# Designing a minibinder for the competence protein TfoX

The target is TfoX, a competence protein from Alphaproteobacteria, shown here as a sequence that may be one domain of it. TfoX proteins are best known for helping to switch on natural DNA uptake in bacteria.

Target sequence: MSVRPETRDYILDQLSAAGDVSARRMFGEMGLYCDGKFVGVICNDELFFKQTEQGRAFLPRLGLRPPYPGAHPYLHVTGDVLEDAGRAAELLKITTAALPMPPPRRPSRRKRAIRSEGEPSA

Starting binder, a 90-residue minibinder: DARVEYLRNNPRLRRRFLRYLSRLDIRREGDEYYYDDGKGNEYRVAPYIINAVFDSLNEFPDDDEEPPPFFRSMAVEIIKNPELLRRLLQ

Computed backbone of the complex, before any changes:
């Protein structure tokens, strides 16, 4: 994992005012979630948010950078911004609000009969 | 290939599969990513796969359903041939 636990915990603490903020392992990096939305990544101990027009407008001095080789650019949340927990959390609130709503969760699931056809073809 | 079409035609199952891919234990070494299948094989994971999965995840963090058995073999096939993921996402 390219993210130290103390870095993860610090980031989550600084962002906690934005909502229900959590991180989980994704491809050896950390995926960042806020209120059930995927909002960014933590890679190599650095924090990145998905870019939105609203987030860029809120902190236009932040640059865009790929968080890992070949990635699309994300908004790089620098250490000086992260140290200001109020501003960092506000940027995350703005980012979260600008991202699409997740699909609705299925109500109670009921296991459907599984056909024994050999192959799961269309 | 038939499983690619099956997932294309089942959006909820396709989303579950993309989450499954995102949870694979991937080792980073410099600028490269590797997947160990637990059977003595190690595969380089193309950046396209990582990007495509992250771009697709706008979901709650966890899925409480057991992954179907074919997800594991499908994941290995996609890692070996990233074009399968491109076709899945069309």
């Amino acid at each position: 994992m390219s993210v130290r636990p103390e870095t993860r915990d610090y980031i989550l603490d600084q962002l906690s005012a934005a909502g229900d903020v959590s991180a989980r392992r994704m491809f050896g990096e950390m995926g960042l979630y806020c209120d059930g939305k995927f909002v960014g990544v933590i890679c190599n101990d650095e924090l990145f948010f998905k870019q939105t027009e609203q987030g860029r407008a809120f902190l236009p001095r932040l640059g865009l950078r790929p968080p890992y080789p070949g990635a699309h650019p994300y908004l790089h949340v620098t250490g000086d911004v992260l140290e200001d927990a109020g501003r960092a959390a506000e940027l995350l609130k703005i980012t979260t609000a600008a991202l699409p709503m997740p699909p609705p969760r299925r109500p109670s699931r009921r296991k459907r009969a599984i056909r024994s056809e050999g192959e799961p073809s269309a | 290939d038939a499983r690619v079409e099956y997932l294309r035609n089942n959006p909820r199952l396709r989303r579950r599969f993309l989450r499954y891919l995102s949870r694979l234990d991937i080792r980073r070494e410099g600028d490269e990513y590797y997947y160990d299948d637990g059977k003595g094989n190690e595969y380089r994971v193309a950046p396209y796969i990582i990007n495509a999965v992250f771009d697709s995840l706008n979901e709650f963090p966890d899925d409480d359903e057991e992954p179907p058995p074919f997800f594991r073999s499908m994941a290995v096939e996609i890692i070996k041939n990233p074009e399968l993921l491109r076709r899945l996402l069309q």

Every structure and every outcome below is a computed prediction; nothing has been measured in the lab.

The modelled site on the target mixes greasy and charged surface. Strand residues M26, F38 and V41 sit near the loop residues F27 and Y68, giving a hydrophobic patch with two aromatic rings. Around it lie the positive R24, R25, R105 and R106, the negative E29, and a proline-rich loop that includes P67 and P69.

The starting binder meets this patch with helix 3, where I50, V53, F54 and L57 supply hydrophobic side chains, and N51 and D55 add hydrogen bonds. Strand residues R28 and Y33 both reach the target's E29, R28 through a salt bridge and Y33 through a hydrogen bond. The loop before them carries D25, which pairs with the target's R25, and I26, which rests against F27.

Each candidate below is made from the parent, meaning the best design so far. A mutation is carried forward only if its candidate is predicted to beat the parent.

## E65D

If we swap in the E65D variant, does the binder hold onto the target any differently? Not really; predicted binding stays about the same, and the parent is kept. E65 is in a loop and has no lasting contact with the target, and neither does D65. The mutation keeps the negative charge and shortens the side chain by one carbon, so little change is probably to be expected.

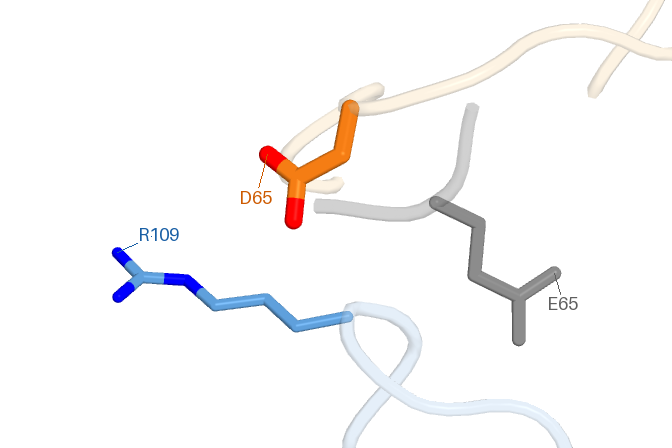
E65D on the binder, with the old side chain in gray, the new one in orange and the target's R109 in blue. In every panel, a dashed line is a polar contact in that particular model; the text goes by what most predictions agree on, which may be fewer bonds.

## N51Q and F54Y

True or false: N51Q plus F54Y makes for a weaker binder? False; predicted binding barely shifts, and the parent stays. Both positions are on helix 3. N51 hydrogen-bonds to the target's Y68 and to the backbone of G70; Q51 keeps the Y68 bond and swaps the other for the backbone of H72. Y54 keeps all of F54's hydrophobic neighbors and adds a hydrogen bond to the backbone of M26. Both swaps preserve the general character of the side chain, which may be why the pair is tolerated even though the pose shifts.

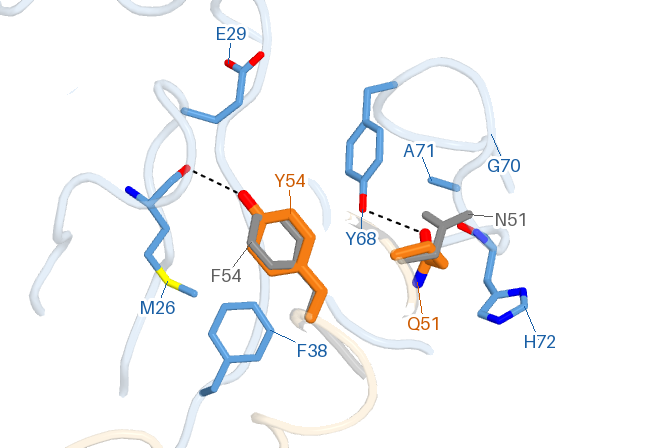
N51Q and F54Y on helix 3, near the target's M26, E29, F38, Y68, G70, A71 and H72.

## N58P

Stronger binder, weaker binder or no change: where does N58P belong? No change, by the model's estimate, so the parent carries on. N58, late in helix 3, only grazes the target's F38 and P100, and P58 only grazes Y33. Elsewhere F54 loses its contact with F38, while the backbone of R23 gains a hydrogen bond to R25. A side chain with so little contact probably has little to lose.

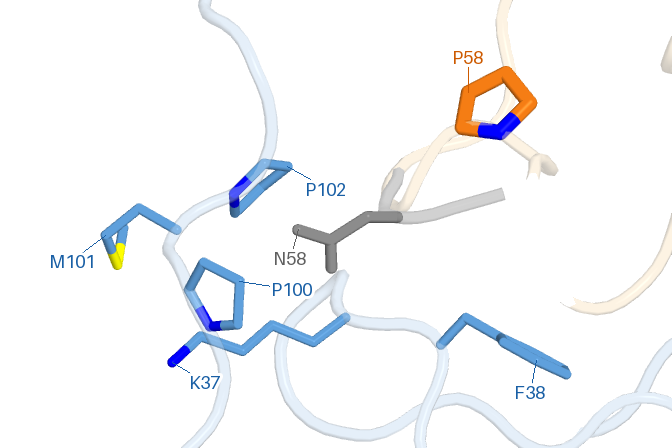
N58P on helix 3, near the target's K37, F38, P100, M101 and P102.

## D31E

What is the net effect on binding of altering the parent to D31E? None to speak of, according to the prediction, and the parent remains. D31 is a loop residue resting against the target's P69, and E31 does the same with the same charge and one more carbon. The binder's D25 also gains contact with the target's R25, without a visible benefit in the predicted outcome.

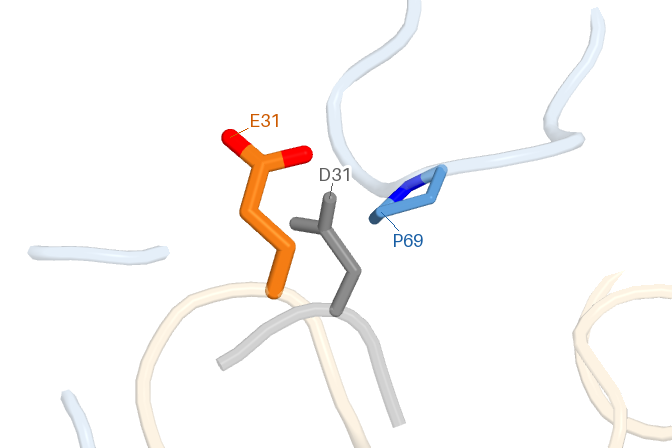
D31E in a binder loop, beside the target's P69.

## N9L and P47N

Is the pair N9L and P47N an upgrade over the parent? No, it is a sideways move in predicted binding, and the parent is kept. Position 9, on helix 1, has no steady contact with the target before or after. P47, at helix 3, lightly touches the target's P69 and G70, and N47 keeps only the touch on P69. The pose shifts, but neither position appears to carry much of the interface.

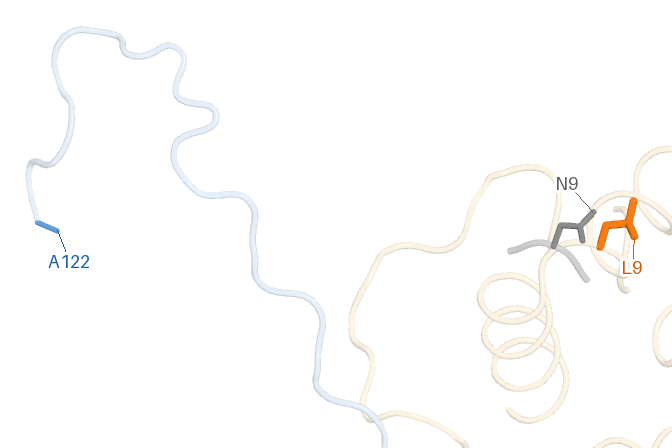
N9L on helix 1, with the target's A122 the nearest residue drawn.

## P47V and N51I

With P47V and N51I swapped in, does the binder hold on any differently? Yes, it is predicted to lose hold, by a plain margin, and the parent stays. The model gives no pose clear enough to read the new contacts. What is at stake is known, though: N51 makes hydrogen bonds to Y68 and to the backbone of G70, and isoleucine's side chain cannot make any. That is a likely part of the loss, but P47V changes at the same time, so the blame cannot be divided.

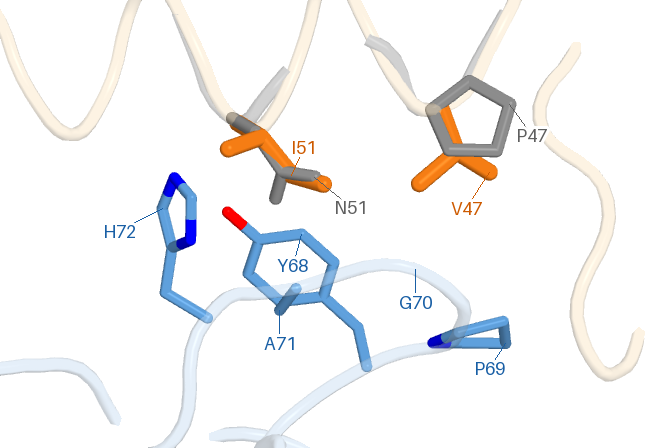
P47V and N51I on helix 3, near the target's Y68, P69, G70, A71 and H72.

## E5D and N58T

True or false: E5D and N58T together weaken the binder? False; its predicted binding hardly moves, and the parent is kept. E5, on helix 1, is away from the target and stays so as aspartate. T58 makes only light contact with G36, K37, F38 and P102. The binder's S22 and F60 pick up some new packing, on M26 and on R24 and Y33 of the target, yet the contacts don't say why this brings no gain.

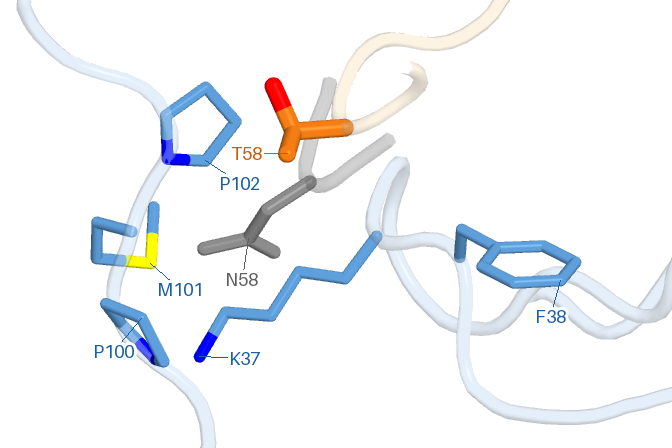
N58T on helix 3, near the target's K37, F38, P100, M101 and P102.

## I26P and N51Q

Which bin suits I26P plus N51Q: stronger, weaker or no change? Stronger, and by a large predicted margin, so both mutations are carried forward into a new parent. P26 still rests against the target's F27, as I26 did. Next to it, L24 now packs on F27 and makes backbone hydrogen bonds with F27 and G28. Q51 is left with only light contacts, and D55 loses its hydrogen bond to H72. Proline is rigid, so it may help to set the loop in a shape that suits F27, but no candidate tests either mutation alone.

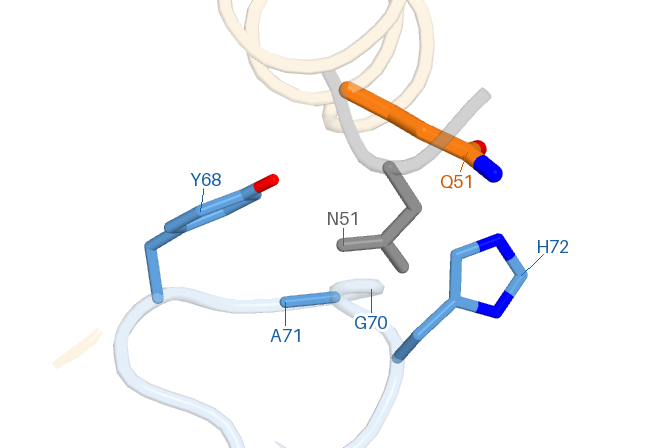
N51Q on helix 3, near the target's Y68, G70, A71 and H72.

## R28H and Y33L

What does altering the new parent to R28H and Y33L do to binding overall? It brings a large predicted net loss, and the parent stays. In the parent, R28 forms a salt bridge with the target's E29 and hydrogen-bonds to the backbone of P67. Y33 hydrogen-bonds to E29 and packs on E29, Y68 and P69. The candidate's pose is too uncertain to read. Leucine cannot replace tyrosine's hydrogen bond, and histidine is a weaker positive charge than arginine, so E29 is probably left poorly matched. The two effects cannot be separated.

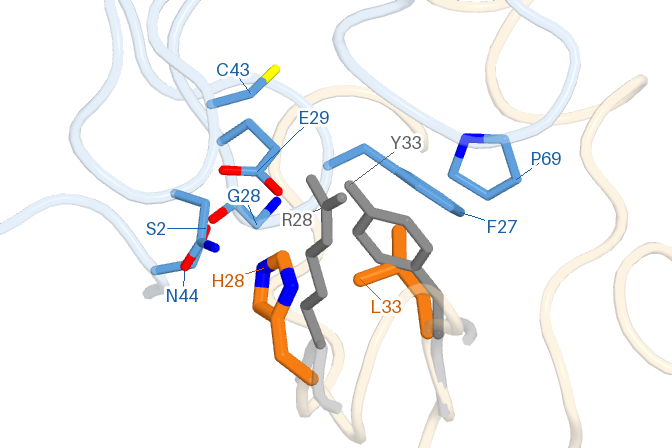
R28H and Y33L on the binder's strands, near the target's S2, F27, G28, E29, C43, N44 and P69.

## I50L and L57V

Is I50L with L57V an upgrade over the parent? Yes, a plain one in the prediction, and both mutations are carried forward. L50 packs on the target's F27 and Y68 just as I50 did. V57 now packs on M26 and F38, where L57 only brushed M26. Y33 gives up its contact with P69, and N58 loses two contacts of its own. The smaller valine may suit its spot better in the shifted pose, though the pair was only tried together.

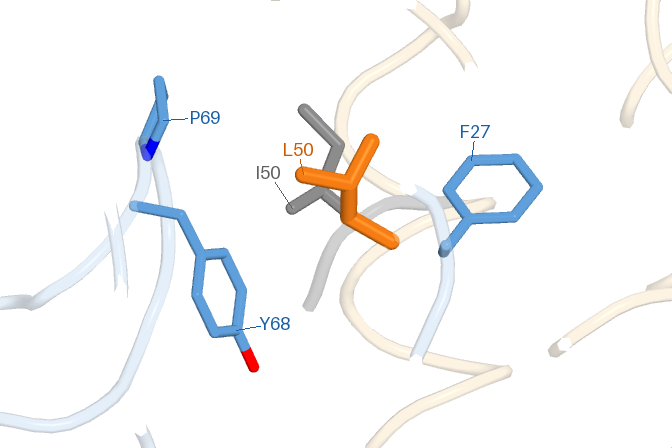
I50L on helix 3, near the target's F27, Y68 and P69.

## L24H

If H24 replaces L24, does the binder hold on any differently? Yes, it loses hold badly in the prediction, and the parent stays. The listed contacts look much the same: H24 still packs on the target's F27 and keeps its backbone hydrogen bond with G28, and F54 even gains contact with F27. Histidine is more polar than leucine, which may cost something against a greasy ring, but the contacts alone don't account for so large a drop.

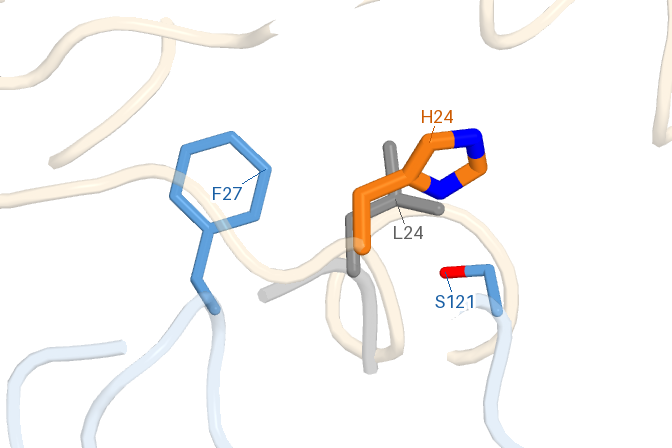
L24H in the loop after helix 2, near the target's F27 and S121.

## Y33A and F54I

Is it true or false that Y33A and F54I give a weaker binder? True, and far weaker by prediction, so the parent is kept. Y33 holds the target's E29 with a hydrogen bond and packs on E29 and Y68; F54 packs on M26, V41 and Y68. The new pose cannot be read with confidence. Both mutations remove an aromatic ring, and alanine also removes the hydroxyl, which likely strips contact from the middle of the site. Their shares stay unknown.

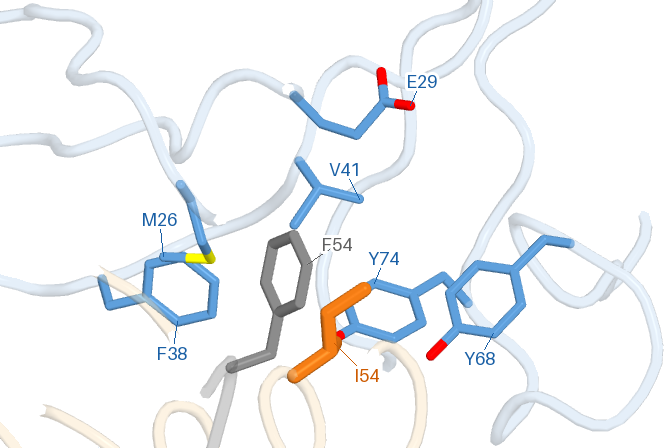
F54I on helix 3, near the target's M26, E29, F38, V41, Y68 and Y74.

## L21F

Sort L21F: stronger, weaker or no change? Weaker, by a plain predicted margin, and the parent stays. L21, on helix 2, lightly touches the target's F27, while F21 packs on it properly. The pose shifts as well. More contact at this position comes with a worse outcome, and the contacts don't explain why.

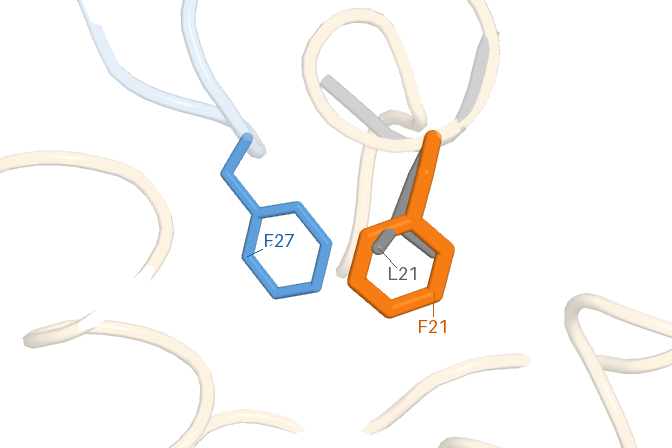
L21F on helix 2, beside the target's F27.

## F54R

What is the net effect on binding when F54 of the parent becomes arginine? A large net loss is predicted, and the parent is kept. R54 does find partners: a salt bridge with the target's E29, a hydrogen bond to the backbone of F27, and packing on Y68. But contact with M26 and V41 goes, and nearby Y33 and V57 lose packing on Y68 and F38. With this mutation on its own, the likely reading is that a charged side chain is a poor substitute for a ring in a hydrophobic patch.

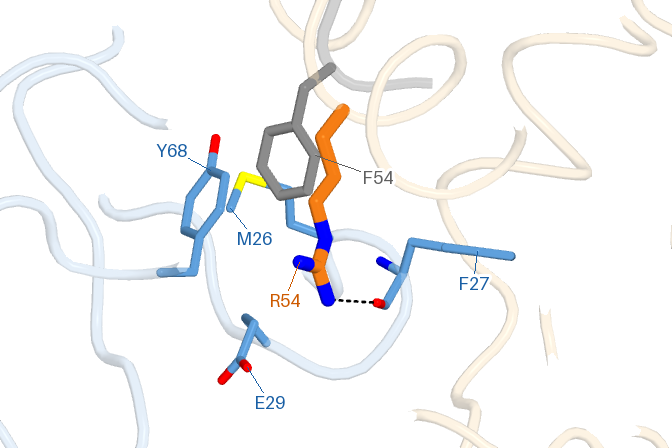
F54R on helix 3, near the target's M26, F27, E29 and Y68.

## L21I and P47D

Do L21I and P47D upgrade the parent? No, the pair is a plain downgrade in predicted binding, and the parent stays. I21 packs on the target's F27 and D47 packs on P69, so both positions touch more than before. Meanwhile D31 loses P69 and F54 loses V41. The gains and losses don't clearly explain the result, and neither mutation can be singled out.

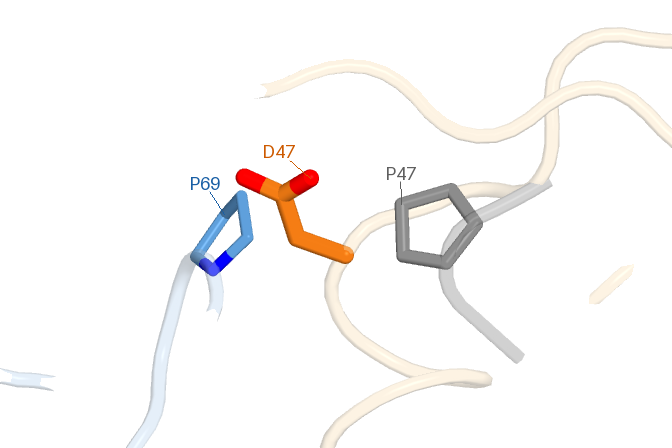
P47D on helix 3, beside the target's P69.

## V53I

Does the V53I variant hold onto the target any differently? Yes, it is predicted to hold on better, by a plain margin, and I53 is carried forward. V53 sits on helix 3 against the target's F27, and I53 keeps that same contact. Isoleucine is one carbon larger, so it probably covers a little more of the ring.

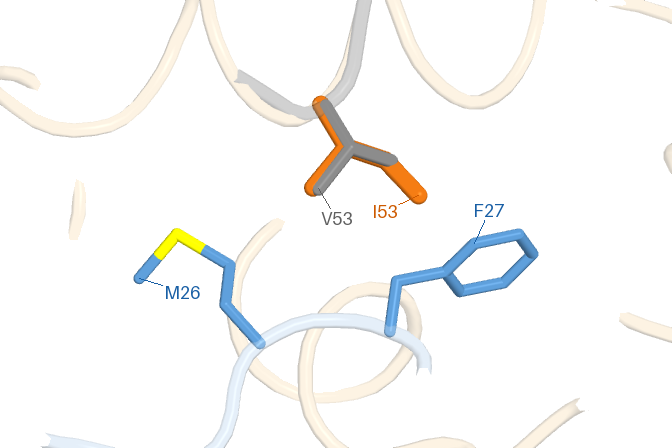
V53I on helix 3, near the target's M26 and F27.

## I53Y and F54G

True or false: I53Y with F54G weakens the binder? True, and by a large predicted margin; the parent stays. I53 packs on the target's F27, and F54 on M26, V41 and Y68. No trustworthy pose emerges for the candidate. Glycine has no side chain to fill F54's place, which probably matters a good deal, but the part played by Y53 is unknown.

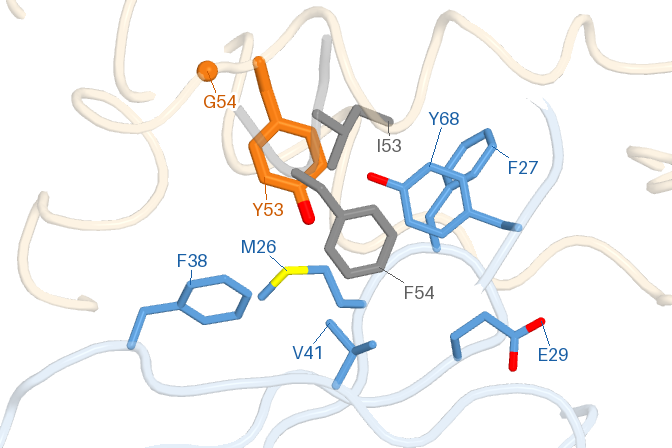
I53Y and F54G on helix 3, near the target's M26, F27, E29, F38, V41 and Y68.

## D55A and F60D

Which bin for D55A plus F60D? Weaker, by a large predicted margin, so the parent is kept. D55 only grazes the target's H72, and A55 touches nothing steadily. F60, in the loop after helix 3, packs on M26 and makes a backbone hydrogen bond to R105; D60 has neither and merely grazes R24. Losing a large hydrophobic side chain beside M26 is a plausible cause, though the two mutations are not separated.

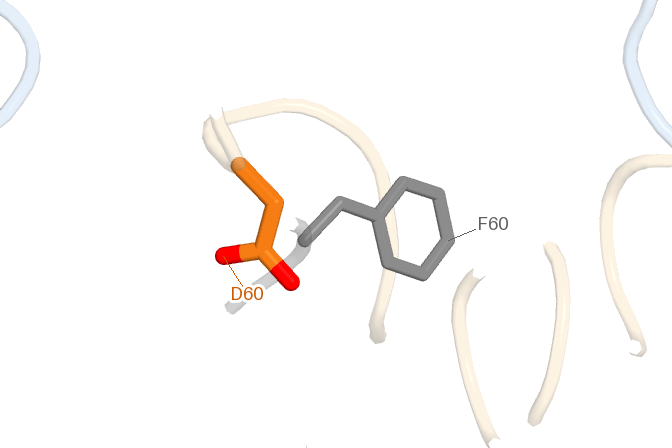
F60D in the loop after helix 3, with no target residue close enough to be drawn.

## The best design

The best design is the V53I candidate. It differs from the start by I26P, I50L, N51Q, V53I and L57V, and its predicted binding is far better.

Final binder sequence: DARVEYLRNNPRLRRRFLRYLSRLDPRREGDEYYYDDGKGNEYRVAPYILQAIFDSVNEFPDDDEEPPPFFRSMAVEIIKNPELLRRLLQ

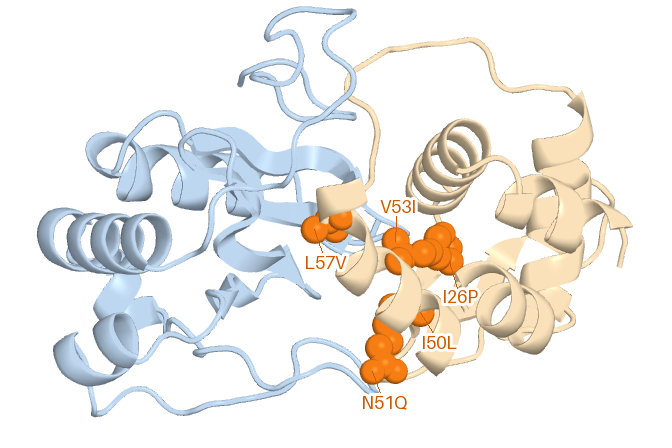
The whole final complex, with the target in pale blue, the binder in pale orange and the side chains that differ from the start as orange spheres.

## What this target wants from a binder

The predictions favor a hydrophobic face on helix 3, set against the target's F27, Y68, M26 and F38. Position 54 wants an aromatic ring: arginine alone is heavily penalized, isoleucine and glycine fall in pairs that fail badly, and tyrosine passes in a neutral pair. Position 53 favors isoleucine over valine. Leucine at 50 and valine at 57 do well together, though neither is proven alone.

The loop before the first strand matters too. L24 should stay leucine, since histidine there costs a great deal. P26 arrives with the largest gain, but shares it with Q51. Position 51 seems to prefer a polar side chain, as its isoleucine candidate does worse, again in a pair.

For the target's E29, the predictions favor keeping R28 and Y33; every candidate that changes Y33 loses heavily, always with a second mutation present. F60 is probably worth keeping for the same kind of reason.

Avoid putting charge or empty space where the ring of F54 sits, and don't assume that more contact means better binding: both replacements at L21 touch F27 more and come out worse. Positions 5, 9, 58 and 65 look forgiving in the changes tried, as does D31 when its charge is kept.